# Designing a nanobody against a DUF447 family protein

The target is a DUF447 family protein, or possibly one domain of it. The site considered here is a stretch of helical surface and the loops around it.

Target sequence: MIHETIVTTAAHDGRPHIAPMGVRFDDGLAILAPFRPSATLDNIIATQAAVINFTTDARVFAGCVTGYANDWPTLPATVVNSVRLADSLAHTELELHSLQDDPQRPILRMKSVYRETHGPFEGFNRAQNAVVEGAILVSRLFMLPAEKVDSEMAYLQIAIDKTAGERERVAWNWITAAVKRHRANARTSGESPQPDTALNTSAPERR

The binder is a 113-residue nanobody (VHH) with the binding loops CDR1, CDR2 and CDR3.

Starting sequence: QVQLQESGGGLVQAGGSLRLSCAASGNIDSIFAMGWYRQAPGKEREFVAAIASDGITNYADSVKGRFTISRDNAKNTVYLQMNSLKPEDTAVYYCASQFGRYWGQGTQVTVSS

Here is the predicted structure of the unmutated complex.
């Protein structure tokens, strides 16, 4: 099971770094596998610490992946030499247990040493999930045909239209702006010029 | 902030080869894909090639089989090996990251007949 989280780290000088990251748990350890290059990896090697932040604030995911907002408020961690998100539902503080080195994708095995809950989980929201899926599409824009991106975005828009609050709308606007910018800058023989993606909201058969 | 620095452009004869480099620096994490675009005088900018962190590549049809994109994740550098160059490959070549949020300054490639 992979958990969609925000991993926070600090540089040796204390500078925060905030990264969306899938985390799995195995044998009581948190498993992180960032691709190189990774400031998260460099910071964990330097400080031996990281923090997993559990949040439903879709803006952190979208802002970091698109680069439109990647400087979110942090506080010092309680036990480890690192930082946490100032606003999260819960966080887990980690110490480095082992590093399986690899030129492309090292594996970090990390021990949980502190956990705190800050607020309740109030249930799933479809728009929050749609933003996470939209962020994944944005991370793959160079690899995907425009038609496939349009089809997937139109499906996700249904969840946004039906269930989004203010935070989810802000996050979704960053996702759509990133797709639009990519289209304006990209031309391939496999891609066609596309109009504004707003027209894709009318594809209800995809949920 | 992310900064992209291209190098390796120049003048080359048709049928020749050239290797471009793009080094990324600054506060970089999890940039899953980097790519190359080019712009010839009086033309729109066009996609050339891209590579993801996991090594998956994508090429424009006009360069398939002639150009090879590669990545050194340890150095955060992307390379474009351009073989069998044609006069129509003459352009300013731009490195891009984060889906066109960050651009290099461009490097001129000129292919003479």

Both chains are numbered sequentially, without an antibody numbering scheme. All structures, and all verdicts on whether binding strengthens, weakens or holds, come from computation rather than measurement. Each trial makes replacements in the parent sequence, meaning the best binder so far, and is compared with it.

## CDR1 and the base of CDR3

Trial 1, D29N, gives a predicted loss. The replacement removes a negative charge from CDR1 while keeping the side chain's shape. Neither version has a reliable placement on the target, so contacts cannot explain the result. The starting sequence remains the parent.

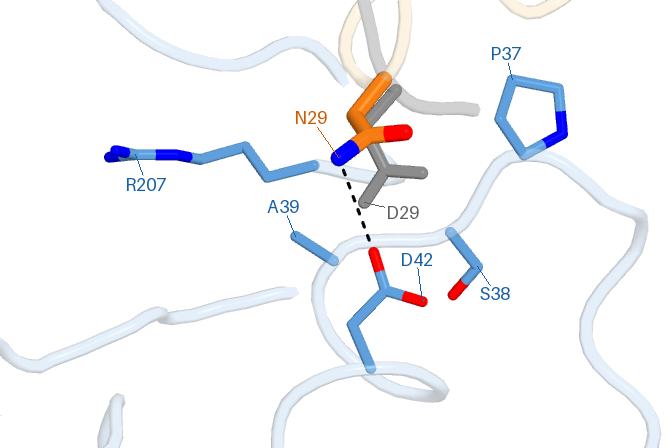
D29N near target P37, S38 and A39, with the old binder laid onto the new pose, the old side chain gray, the new one orange and target residues blue. Dashes in these pictures mark polar contacts in a single prediction; a bond that most other predictions lack is treated as absent in the text.

Trial 2, M34F in CDR1, is predicted to stabilize the complex greatly. The binder now has a credible pose, in which F34 just grazes target F142. So light a contact hardly explains the gain, and the ring may instead act by supporting the nanobody's own loop. M34F enters the parent sequence.

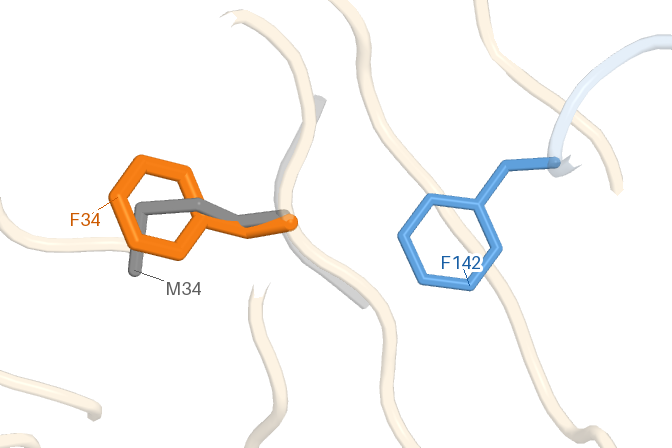
M34F beside target F142, with the old binder laid onto the new pose.

Trial 3 combines F32L in CDR1 with S97N in CDR3, for a large predicted loss. In the parent, F32 rests against target V65 and S139, and S97 brushes target F142. The variant can no longer be placed with confidence. Losing the broad ring or enlarging the small serine could each be responsible, and neither replacement is kept.

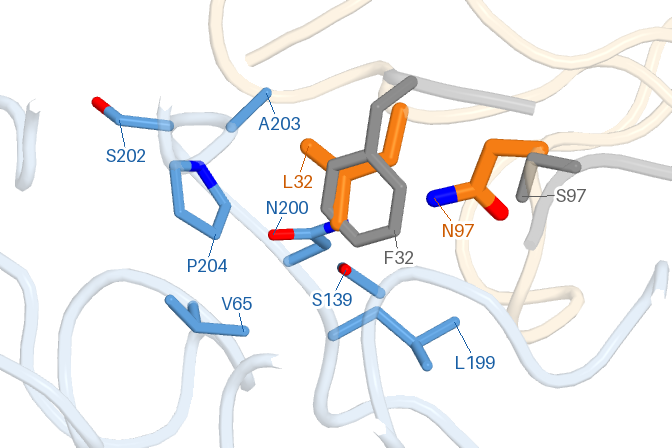
F32L and S97N, shown with target V65, S139, L199 and N200.

## CDR3 and CDR2 along the target helices

In trial 4, F99T in CDR3 brings a large predicted gain. F99 packs against target T66, V138, L141 and A178, and its backbone hydrogen-bonds to target N185. Threonine touches this area only lightly. Meanwhile, binder Q98 gains hydrogen bonds to the backbone of target V138 and S139, and binder N73 meets target P37, although binder N58 leaves target M143. The bulky ring may have been keeping the loop from settling against the helix. F99T is carried forward.

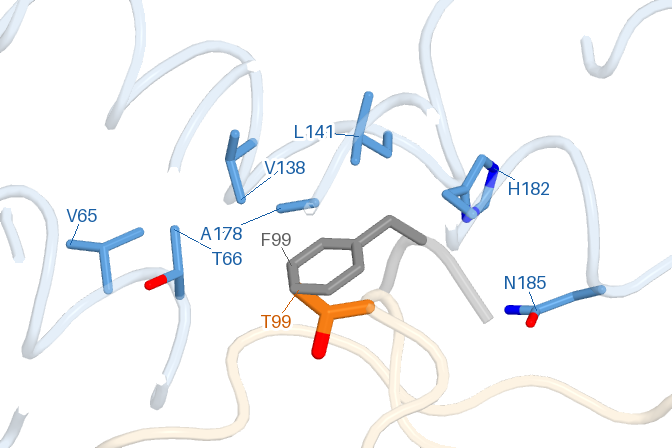
F99T among target T66, V138, L141, A178 and N185.

Trial 5 pairs S53N with I56E in CDR2 and is predicted to stabilize the complex. Residue 53 lies against target F35 as either serine or asparagine. E56 keeps the isoleucine's packing on target M143 and adds a salt bridge to target R140, while binder D54 gives up its own bridge to that arginine and binder N73 loses touch with target R36 and P37. Glutamate plausibly suits the spot by offering both a carbon stem and a negative tip, but this trial cannot divide the credit. Both replacements join the parent sequence.

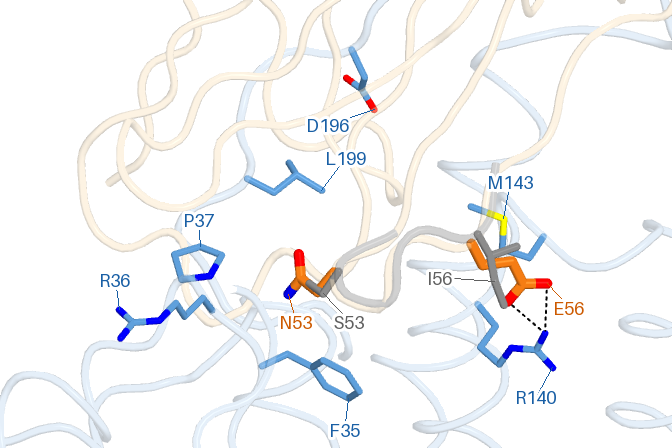
S53N and I56E with target F35, R140 and M143.

## CDR1 and its neighbours, from target H17 to F142

Trial 6, F32I with G35K in CDR1, is predicted to destabilize the complex severely. F32 had packed on target V65 and S139, and G35 had lain just within reach of target F142, but the variant has no dependable pose. A long, charged lysine may not fit where glycine sat. Both variants lacking F32 fare badly, though each carries a second replacement that could be the cause. The parent stands.

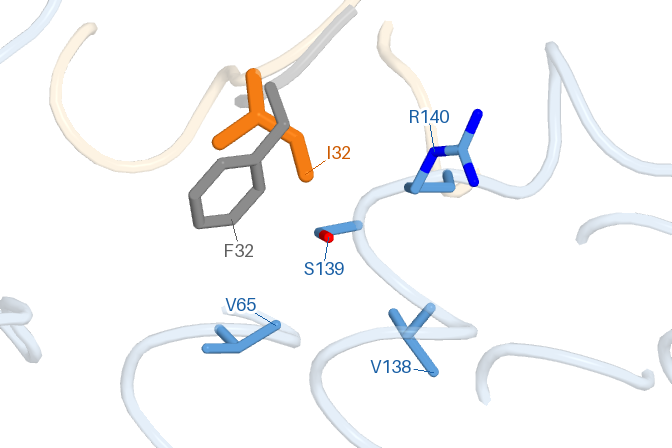
F32I near target V65 and S139, with the variant laid onto the earlier design's pose.

For trial 7, A33V in CDR1, the result is a predicted loss. Alanine packs on target F142, and valine reaches target M143 as well. Contacts appear elsewhere, including the salt bridge from binder D54 to target R140. However, binder Q98 loses its bonds to the backbone of target V138 and S139, and binder Y37 parts from target N185. The branched side chain probably nudges the binder out of its close fit, so A33 stays.

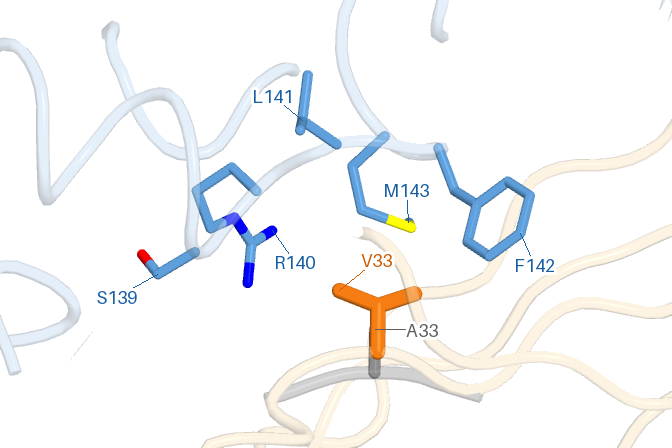
A33V facing target F142 and M143.

Trial 8, the reversion F34M, leaves predicted binding about the same. Either residue only skims target F142, and binder N76 loses its packing on target P37. Whatever phenylalanine supplied in trial 2, the current parent does not appear to depend on it. F34 is nevertheless retained.

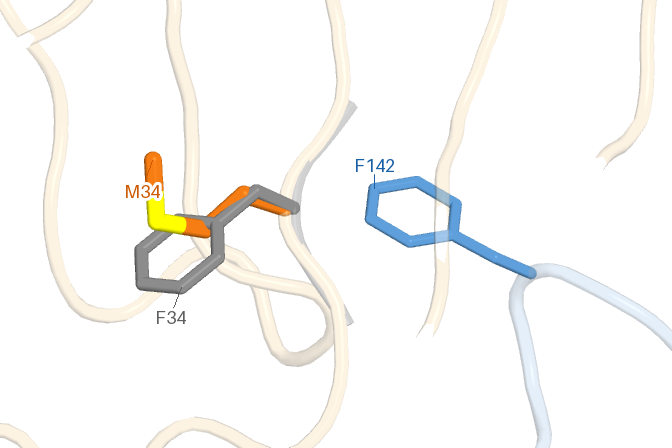
F34M beside target F142.

Trial 9 makes N27R in CDR1 and N53T in CDR2, with no appreciable predicted change. N27 lightly touches target H17 and N70. Arginine forms a salt bridge with target D71 but also approaches the positive target R15, so attraction and repulsion may cancel. Binder D29 stops packing on target H17, while T53 rests on target F35 just as asparagine does. The parent is unchanged.

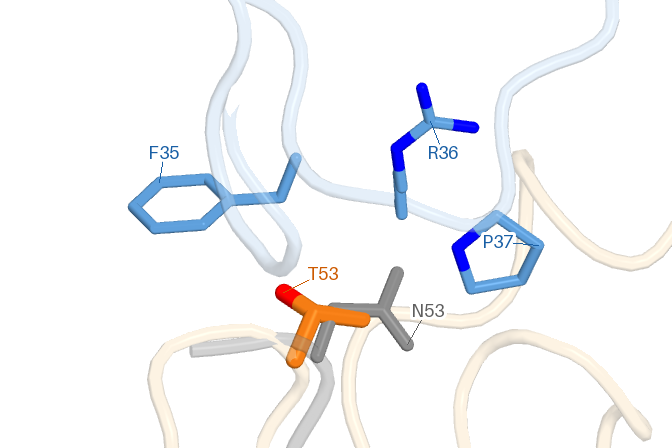
N53T next to target F35, R36 and P37.

## The rim and the flanks of target F142

Trial 10, Y102F in CDR3, is predicted to be neutral. Tyrosine has no consistent contact with the target, and phenylalanine merely brushes target N200. The hydroxyl seems to matter little here, and the replacement is not adopted.

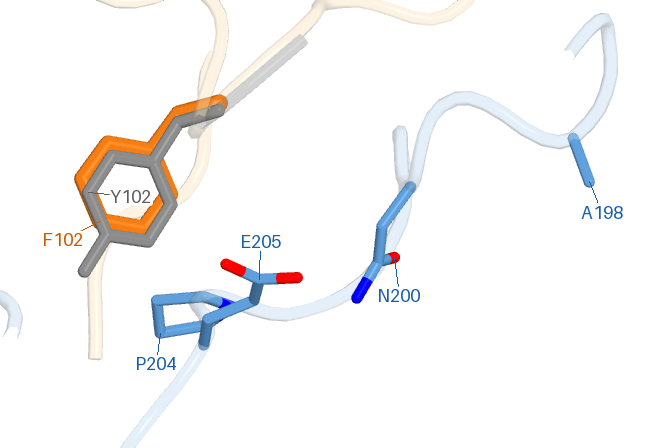
Y102F near target A198, N200 and P204.

With I28V in CDR1, trial 11 also preserves predicted binding. Both side chains pack on target P37, which suggests that the shorter valine supplies enough hydrophobic surface for the proline ring. The parent keeps I28.

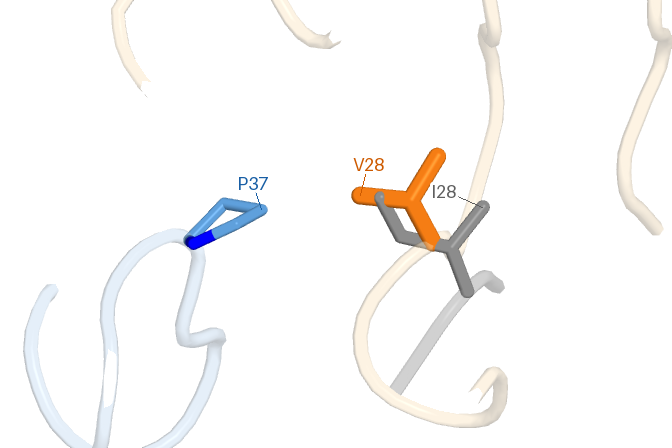
I28V against target P37.

Trial 12, I28L in CDR1 with G100Q in CDR3, is predicted to destabilize the complex. Leucine maintains the packing on target P37. G100 hydrogen-bonds through its backbone to target R181, whereas glutamine packs on target F142, H182 and N185 and hydrogen-bonds to H182, N185 and A186. At the same time, the binder's framework residues Y37 and F47 lose their packing on target N185 and F142, respectively. The new side chain may wedge the framework away, although I28L cannot be cleared of a role. Both are dropped.

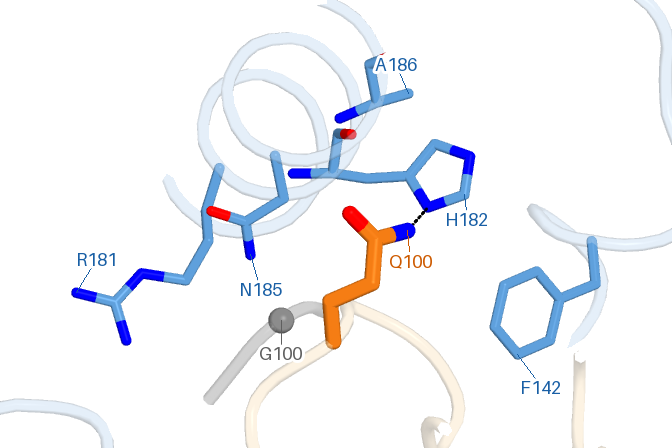
G100Q among target F142, R181, H182, N185 and A186.

A predicted loss also follows F34Y in CDR1 with G100D in CDR3, in trial 13. Tyrosine grazes target F142 as phenylalanine does. Aspartate exchanges the backbone bond to target R181 for hydrogen bonds to target H182 and N185. Across the interface, binder I28 leaves target P37, and binder D29 leaves target H17 and S38. Together with trial 12, this hints that position 100 is best without a side chain, though it is never changed alone. The parent stays as it is.

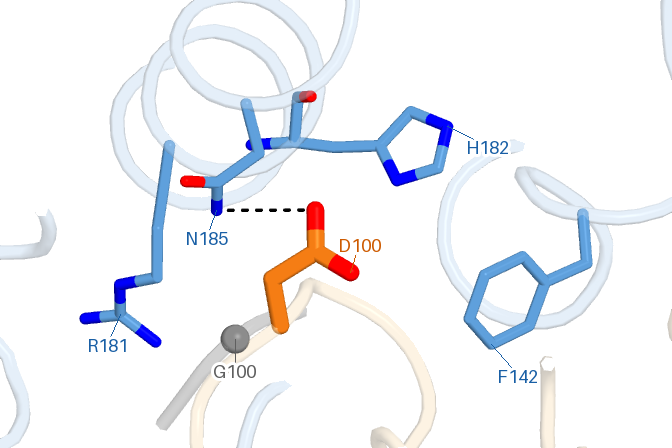
G100D with target R181, H182 and N185.

Trial 14, A33T in CDR1, is predicted to weaken the complex. Threonine keeps alanine's packing on target F142 and adds a hydrogen bond to the backbone of target S139, while binder R101 gains a salt bridge to target D196. Binder Q98, however, loses contacts with target V138, R140 and L141. Since valine and threonine both do worse, branched bulk seems a likelier problem than polarity. Alanine remains.

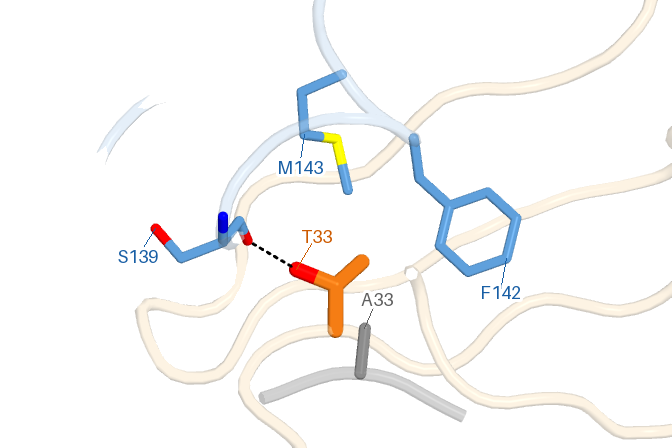
A33T beside target S139, F142 and M143.

In trial 15, Q98A in CDR3 makes little predicted difference. Glutamine hydrogen-bonds to the backbone of target V138, S139, L141 and F142 and packs along target R140 to F142. Alanine retains the packing on F142 and a main-chain bond to target H182, and adds one to target N185. The glutamine's bonds thus look replaceable, so their appearance or loss in earlier trials may reflect the binder's seating more than it drives the outcome. Q98 stays in the parent.

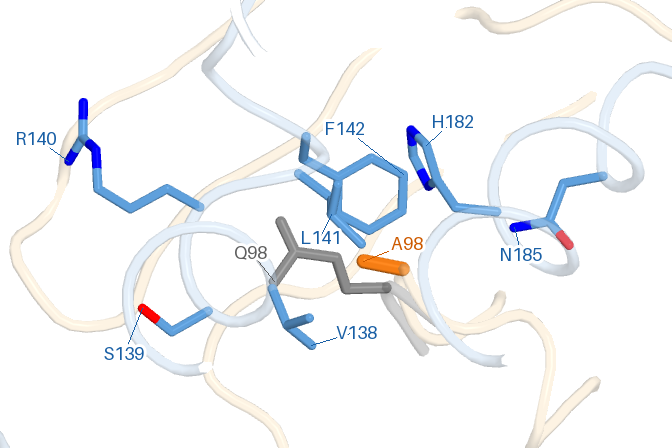
Q98A with target V138, S139, F142, H182 and N185.

## CDR2 at target R140 and M143

Trial 16, A52M in CDR2, yields a predicted gain. Alanine hardly reaches target M143, whereas methionine packs against it. Binder N58 also settles on M143, and the backbone of binder T99 bonds to target N185, while CDR1 loses contacts with target S38, A39 and V65. The flexible hydrophobic side chain probably fills space that alanine left open. A52M is added to the parent sequence.

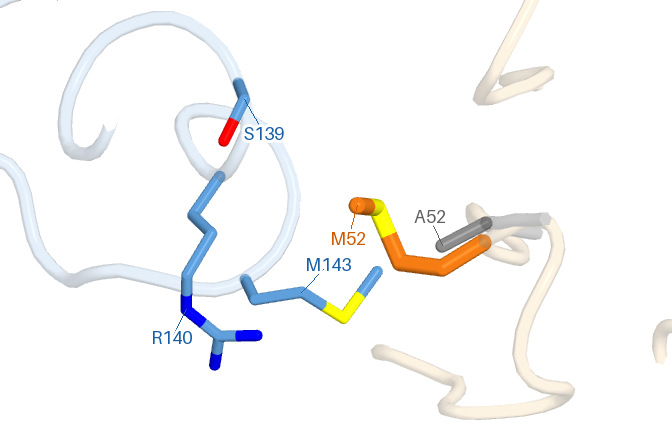
A52M near target S139, R140 and M143.

Trial 17, E56S in CDR2, is predicted to destabilize the complex. Glutamate bridges to target R140 and packs on target M143, but the short, neutral serine loses the bridge and only brushes the methionine. The pose shifts, and binder T99 loses its bond to target N185, although binder Y37 and Q98 gain hydrogen bonds. This supports a role for the glutamate's charge, its length or both, and E56 is kept.

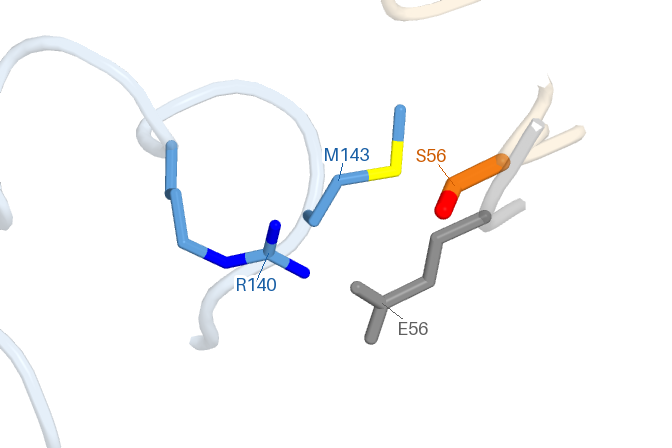
E56S facing target R140 and M143.

## The resulting interface

The best design overall is that of trial 16, carrying M34F, A52M, S53N, I56E and F99T. It has a confidently modelled interface and is predicted to bind far better than the start.

Final sequence: QVQLQESGGGLVQAGGSLRLSCAASGNIDSIFAFGWYRQAPGKEREFVAAIMNDGETNYADSVKGRFTISRDNAKNTVYLQMNSLKPEDTAVYYCASQTGRYWGQGTQVTVSS

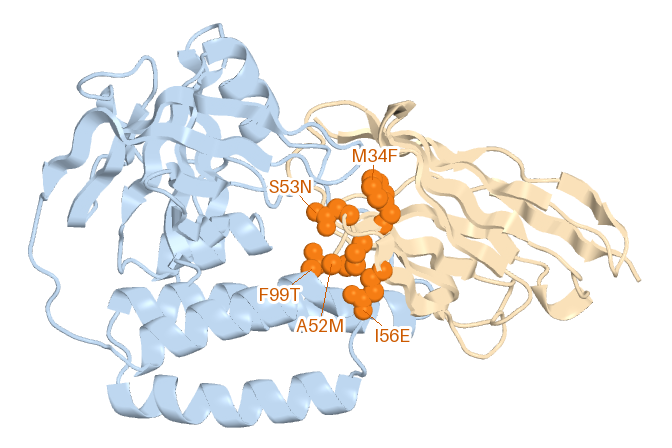
The whole final complex, with the target pale blue, the binder pale orange and side chains that differ from the start as orange spheres.

The predictions favor a binder that encloses target F142 and M143. Binder A33, Y37, F47 and A50 surround F142, while M52, E56 and N58 cover M143. They favor a long hydrophobic side chain at binder position 52 and a long acidic one at 56, within reach of target R140. Binder N53 and D54 rest on target F35, framework Y37, R45 and W103 pack on target N185, and binder R101 lies against target G67, L199 and N200.

Near the target helices, the predictions favor small binder residues: alanine at 33, threonine rather than phenylalanine at 99 and, less certainly, glycine at 100. The backbones of the last two bond to target N185 and R181, respectively. Binder F32, G35 and S97 are prudent to keep, although the evidence comes only from paired replacements. Binder positions 27, 28, 34, 53, 98 and 102 tolerate at least one alternative once the interface is established. The main thing to avoid is added bulk at 33, 99 or 100, even where it offers more packing or new hydrogen bonds.